A tryptophan on a target loop marks one edge of this site, beside a hydrophobic patch and a helical stretch rich in arginine. The target is a bacterial metalloregulator of the ArsR/SmtB transcription factor family, and the starting design was a 71-residue minibinder that met it mainly through two helices. All structures and binding outcomes here were computed, and none was measured.

Target: MRDLITLFKALSDGTRIRIIKLLEGGELCVCHLMEVLQMNQSRISRHMGILKSAGLVNDRREGRWVYYSLSEEALNPYGPEMIRCLRGWLNEEVPVASDRRRLSKQLEKINGNRPAPLELAAPEDENGSRRT

Starting design: PVRLEDLTPEQREFAEELRRELVPEQERELEEEAEEDDGEGVSPEDIRLGFRMLEEMVLYIAAEHYEELQQ

This is the structural model for those sequences.
């Protein structure tokens, strides 16, 4: 029961649902999340802390860049199950659909014509043709 | 997604107990976010998305795990 309540609290937030939905396509740099969600890094980091404490995301640091991904580990026994359900839930909600369109445009713009933008992103400075 | 009408009375009562514990916590977090964002607050769409997720999870767990959680 305690593990379930922790998971419910972590997932019962619109911003955190939008984050999970954006990570369904693979690992993302925090900069992509900032652009798509229109939120500063401090606010995103707070939400990621909650998700990480619930066992739902992992972070990885590479130089000055922070990357986030969905966790597949069953540290919380209900975590993987809820992530699987969430893949089918709420996809028609306006913020979720809009975020996905924005992410696709951002990754396409940053990567130019490269075909596989959802893997590891190369770090670049702001306002370049490539960001992550 | 699980609908309320698909639950037994016992599962429905369990779902209501979960809501009673969780909704006040969700509302308190929303108030804290609104204060930290200098009055910008969380958008109505994001607020609804959060409550939609809570409801989906509550109904699903009541339908799929009620008996297990009665132990």
């Amino acid at each position: 029961m305690r593990d379930l309540i922790t998971l419910f609290k972590a997932l019962s937030d619109g911003t955190r649902i939008r984050i999970i939905k954006l990570l369904e396509g693979g690992e993302l740099c925090v900069c992509h999340l900032m652009e798509v969600l229109q939120m500063n890094q401090s606010r995103i980091s707070r939400h990621m802390g909650i998700l990480k404490s619930a066992g739902l995301v992992n972070d990885r640091r590479e130089g000055r860049w922070v990357y986030y991904s969905l966790s597949e580990e069953a540290l919380n026994p209900y975590g993987p199950e809820m992530i699987r359900c969430l893949r089918g839930w709420l996809n028609e909600e306006v913020p979720v659909a809009s975020d996905r369109r924005r992410l696709s445009k951002q990754l396409e713009k940053i990567n130019g014509n490269r075909p596989a933008p959802l893997e590891l992103a190369a770090p670049e400075d702001e306002n370049g043709s490539r960001r992550t | 997604p699980v609908r309320l009408e698909d639950l037994t009375p016992e599962q429905r009562e369990f779902a209501e107990e979960l809501r009673r514990e969780l909704v006040p916590e969700q509302e308190r977090e929303l108030e804290e976010e609104a204060e930290e964002d200098d009055g910008e607050g969380v958008s109505p769409e994001d607020i609804r998305l959060g409550f939609r997720m809570l409801e989906e999870m509550v109904l699903y767990i009541a339908a799929e795990h009620y008996e297990e959680l009665q132990q």

Each mutant was made from the baseline, the best design up to that point. Replaced residues are the binder's, and the residues they contact are the target's.

## Q26E+I61L

Q26 hydrogen-bonded to the backbone of target S12, and I61, in the second helix, lay against L4 and F8. The mutant was predicted to be a far weaker binder than the baseline. L61 kept its partners and added Y78, but E26 had no lasting contact. Glutamate lacks glutamine's amide donor, which may explain the loss.

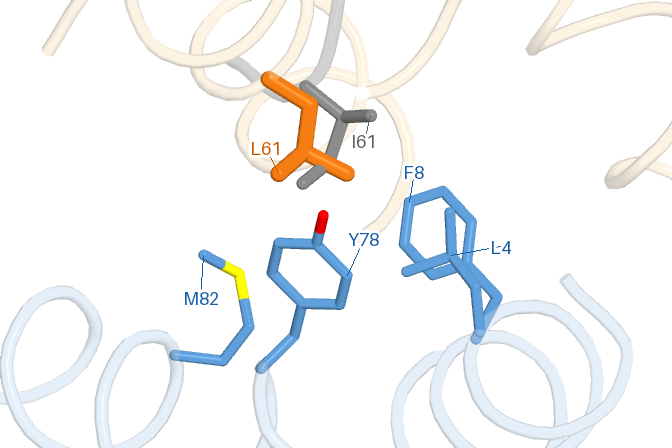
I61L near target L4, F8, Y78 and M82, with the old side chain gray, the new one orange and target residues blue. Each close-up shows one of several predicted models, with close polar atoms joined by dashes; the text counts only contacts that most of the models share.

## E40G+V58T

Loop residue E40 had no regular partner, and V58 touched target F8. Versus the baseline, predicted binding was about equal. G40 stayed free, and T58 still met F8, probably because threonine resembles valine in size and branching.

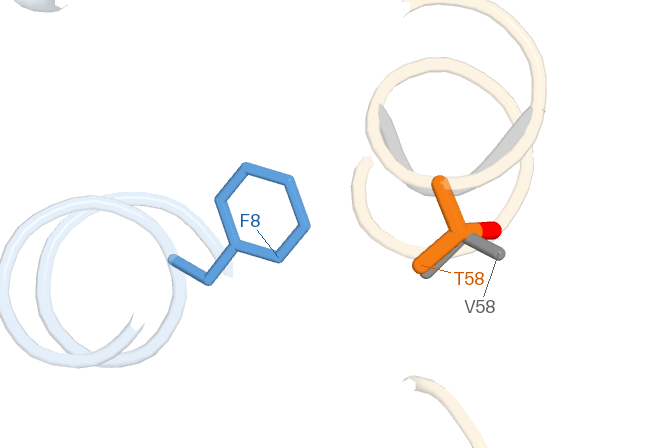
V58T beside target F8.

## L49I+M53A

In the second helix, L49 contacted target G14, I17, R18, L90, E93 and V96, while M53 reached L11, I17, L86, W89 and L90. This variant bound more tightly in the model and became the baseline. I49 met G14, I17, E93 and P95, and A53 only I17. Binder L54 gained target F8, and binder I61 gained M82, so reduced bulk may have let the helix settle better.

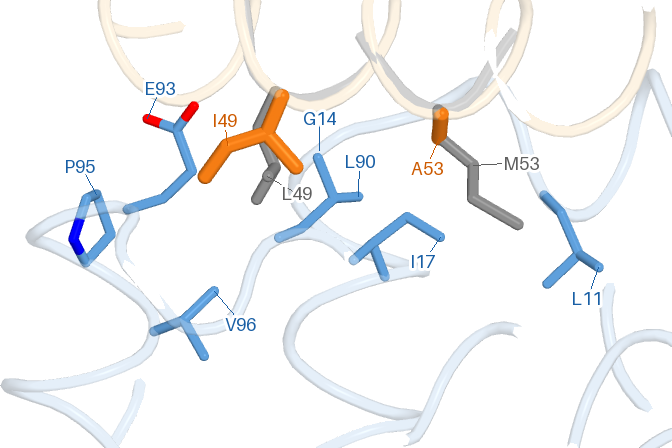
L49I+M53A among target L11, G14, I17, L90, E93, P95 and V96.

## L22E+Y60W

L22, in the first helix, covered target I5, F8 and K9. Y60 lay against E81, M82, C85 and W89, hydrogen-bonding to E81. The computed effect on binding was strongly unfavorable. E22 retained only F8, while W60 added L4 but lost the hydrogen bond. A charge on the hydrophobic patch, an oversized ring, or both could have been responsible.

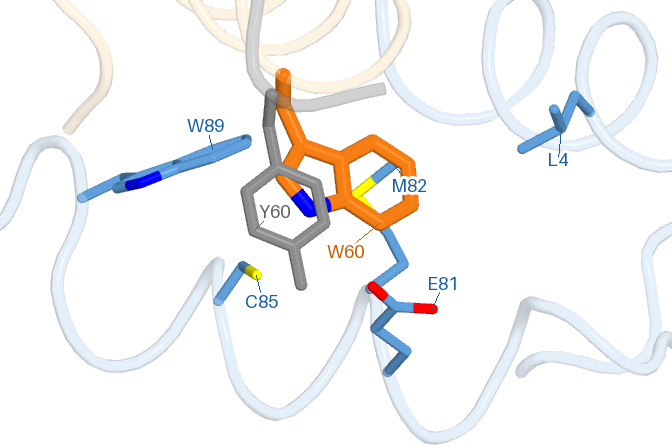
Y60W with target L4, E81, M82, C85 and W89.

## D37Q+D46L

Loop residue D37 formed a salt bridge with target R43, and D46 formed one with R18. The pair seemed to leave predicted affinity where it was. Q37 still touched R43, and L46 rested against G14 and R18. Packing may have compensated for the lost ion pairs.

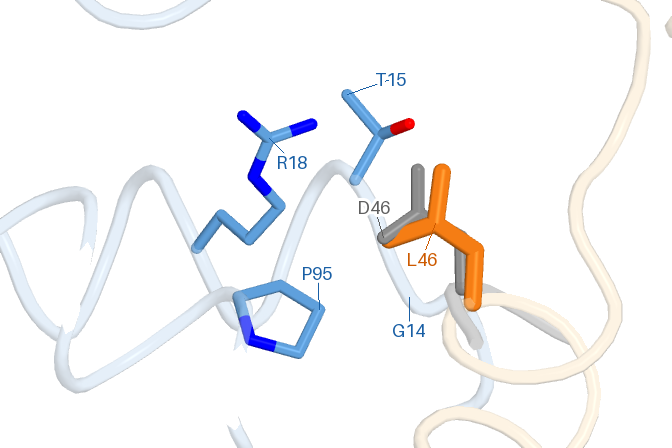
D46L near target G14, T15, R18 and P95.

## L18Y+E29P

In the first helix, L18 grazed target M1, I5 and F8, and E29 paired with R16 close to the acidic D13. The model indicated severely impaired binding. Y18 met M1, L4 and F8, but P29 held no partner. Proline removed a salt bridge and probably disturbed the helix, although tyrosine may have contributed too.

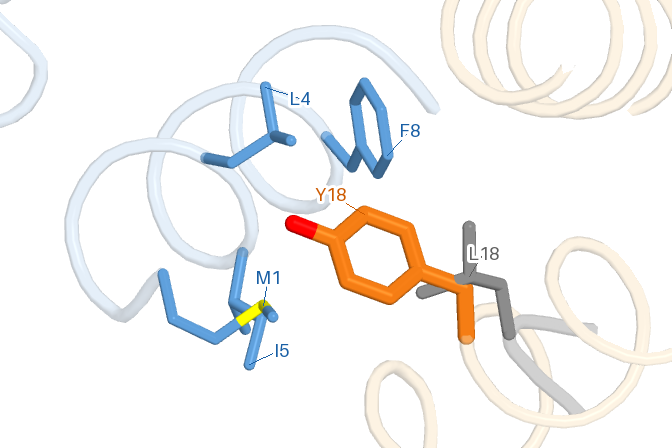
L18Y beside target M1, L4, I5 and F8.

## E33R+Y60F

E33 sat near the like charge of target D13, and Y60 offered its ring to the W89 region and its hydroxyl to E81. The mutant was a predicted match for the baseline. R33 paired with D13 and hydrogen-bonded to T15, but approached the positive R16 and R43. F60 kept the ring contacts, suggesting that the hydroxyl was dispensable.

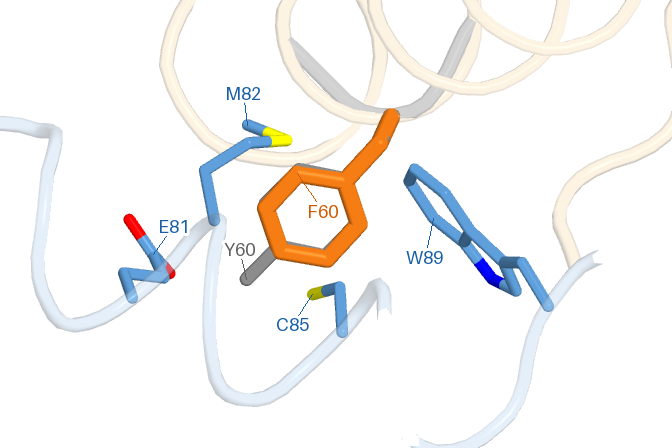
Y60F against target E81, M82, C85 and W89.

## D37E+V58F

D37 was salt-bridged to target R43, and V58 lay against F8. Versus the baseline, this mutant was predicted to bind worse. E37 left R43 and only brushed R46, which lost its bridge to binder E36. F58 still met F8, but binder I61 lost M82. Since Q37 had been tolerated without a bridge, crowding by phenylalanine was a plausible cause.

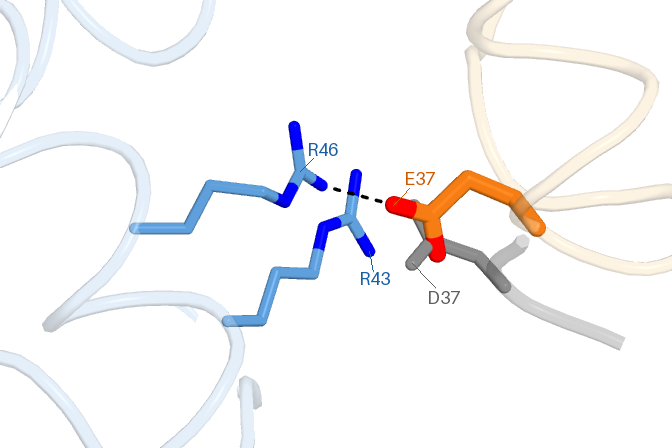
D37E near target R43 and R46.

## E33D+A53Q

E33 was close to target D13, and A53 touched I17. Modelled binding was far less tight than the baseline's. No reliable bound arrangement emerged, so contacts could not explain the result. Glutamine may have been too bulky and polar for the hydrophobic surface facing position 53.

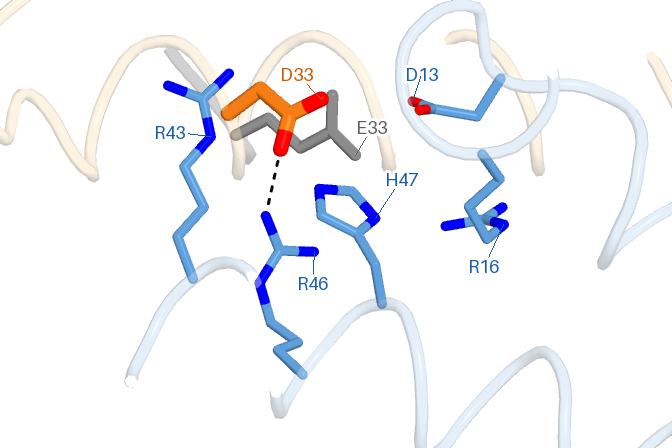
E33D with target D13, R16, R43, R46 and H47.

## E45N+E68T

At opposite ends of the second helix, E45 touched target P95 and E68 skimmed Y78. The computed effect was neutral. N45 kept P95, while T68 made no persistent contact. Neither peripheral charge appeared important.

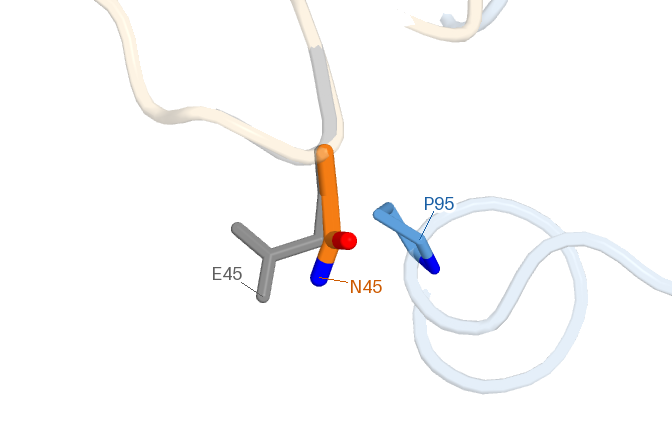
E45N beside target P95.

## P1V+Y60K

The terminal P1 touched target W89, as did Y60, which also met E81, M82 and C85. These replacements seemed to leave predicted affinity much lower. V1 scarcely reached W89, and K60 lost M82 and the hydrogen bond to E81. A flexible, charged chain was probably a poor substitute for the ring, though P1V was not tested separately.

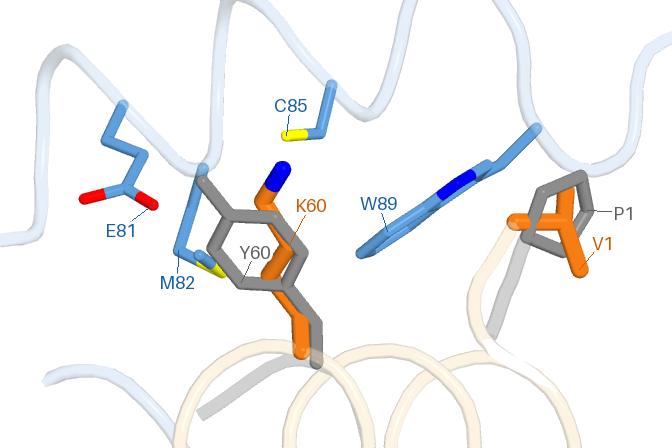
Y60K+P1V around target E81, M82, C85 and W89.

## D46H+M57V

D46 paired with target R18, and M57 lay centrally among F8, L11, S12, M82 and W89. Binding was predicted to be badly impaired. The model gave no trustworthy placement from which to read contacts. Because leucine had been tolerated at 46, suspicion fell on valine, which is shorter than methionine and less suited to a helix.

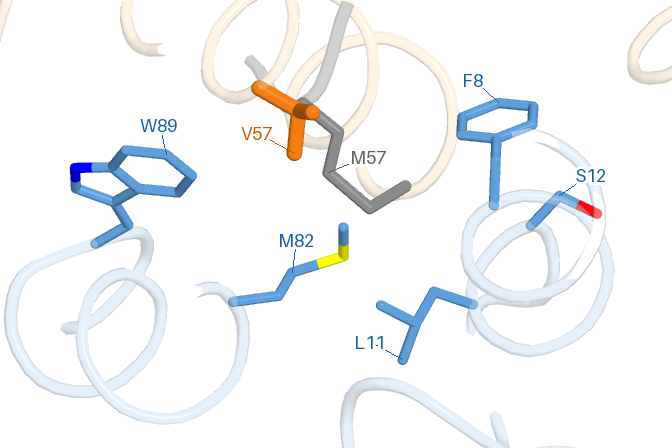
M57V among target F8, L11, S12, M82 and W89.

## D6E+E56Y

Loop residue D6 had no stable partner, and E56, in the second helix, lay against target W89. The mutant was a stronger predicted binder and became the baseline. E6 remained free, while Y56 contacted both W89 and L90. An aromatic ring probably suited this hydrophobic edge better than a carboxylate, although both replacements were carried forward together.

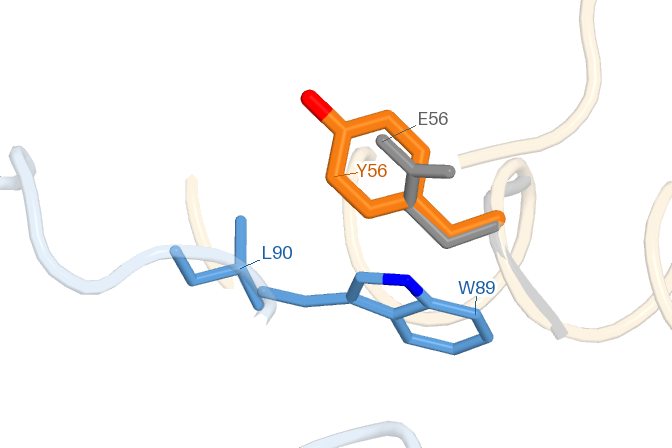
E56Y against target W89 and L90.

## E32R+I49L

E32, in the first helix, had no consistent contact, and I49 met target G14, I17, E93 and P95. Versus the baseline, computed binding was about the same. R32 lay against the like-charged R46, and L49 recovered its original contacts. Either isomer seemed to serve at 49, hinting that the earlier gain owed more to M53A.

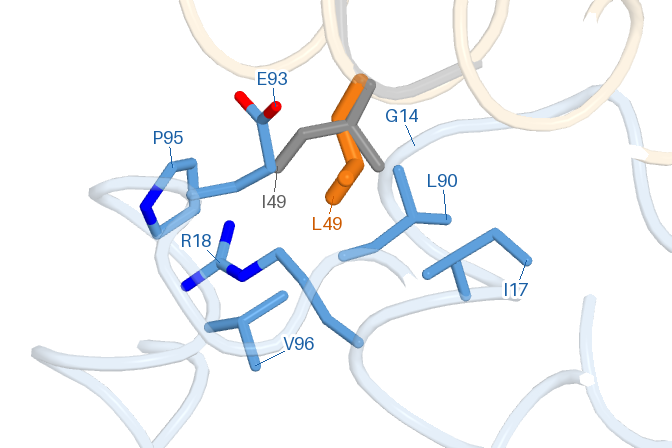
I49L among target G14, I17, R18, L90, E93, P95 and V96.

## I49L+H65F

I49 sat by target G14 and I17. H65, late in the second helix, touched Y78 and hydrogen-bonded to E81. This variant bound less tightly in the model. L49 again regained its original partners, while F65 touched only E81, without a hydrogen bond. With L49 tolerated before, H65F was the likelier cause.

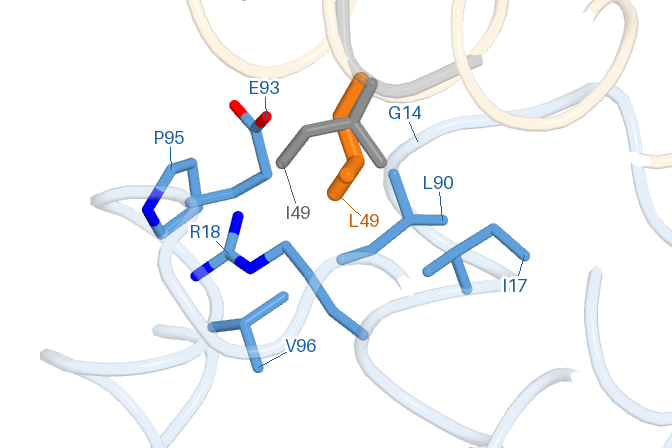
I49L with target G14, I17, R18, L90, E93, P95 and V96.

## E32R+H65F

E32 was unengaged, while H65 met target Y78 and E81. The predicted effect was unfavorable. R32 found no lasting partner, and F65 touched both Y78 and E81. Both F65 mutants lacked the hydrogen bond to E81, making its loss a likely shared explanation.

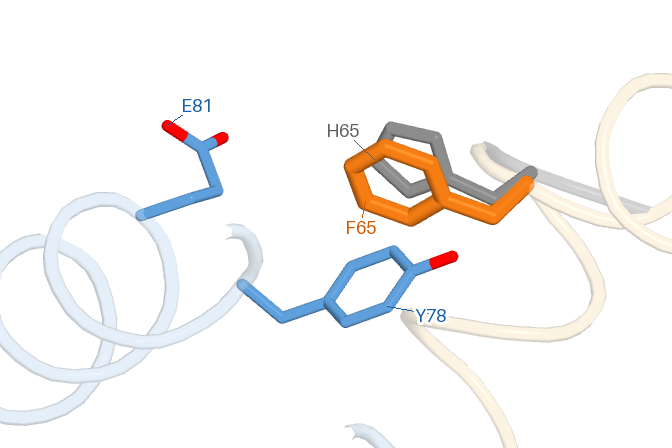
H65F beside target Y78 and E81.

## E25D+E33Q

E25 touched target K9. E33, near D13, paired with R46 and hydrogen-bonded to H47. Predicted affinity seemed essentially unchanged. D25 formed a salt bridge with K9, and Q33 traded its old interactions for a hydrogen bond to D13. Gains and losses on this polar flank may have balanced.

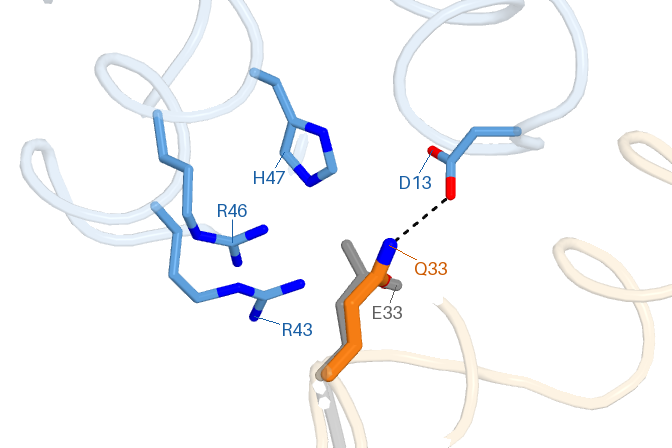
E33Q near target D13, R43, R46 and H47.

## What the predictions favored

The best design carried D6E+L49I+M53A+E56Y. It was predicted to bind better than the start, with a confidently modelled interface.

Final design: PVRLEELTPEQREFAEELRRELVPEQERELEEEAEEDDGEGVSPEDIRIGFRALEYMVLYIAAEHYEELQQ

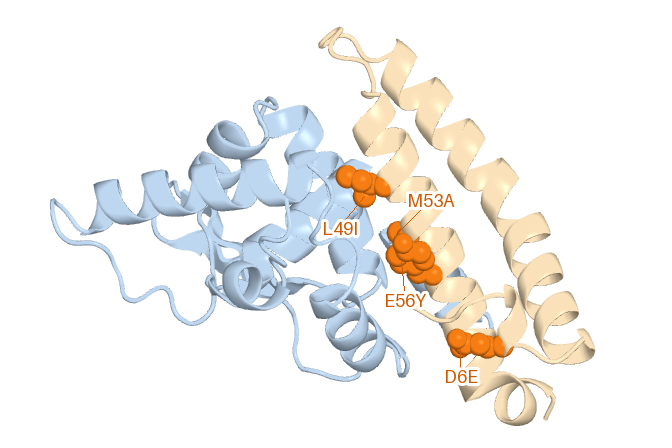
The final complex, with the target pale blue, the binder pale orange and side chains differing from the start as orange spheres.

Paired replacements left individual roles uncertain, but the predictions favored a closely fitted hydrophobic face on the second helix. That meant leucine or isoleucine at 49 and alanine at 53 against target I17, tyrosine at 56 on W89 and L90, and methionine at 57 among F8, L11 and M82. Position 58 suited a small branched side chain, position 61 retained isoleucine, and position 60 accepted tyrosine or phenylalanine.

The first helix contributed L22 over target I5 and F8. The polar contacts that seemed most worth keeping were binder Q26 to the target S12 backbone and binder H65 to target E81. Charges at binder 33, 37, 45, 46 and 68 appeared more negotiable.

The predictions argued against glutamate at 22 or 26, proline at 29, glutamine at 53, valine at 57, phenylalanine at 58 or 65, and tryptophan or lysine at 60.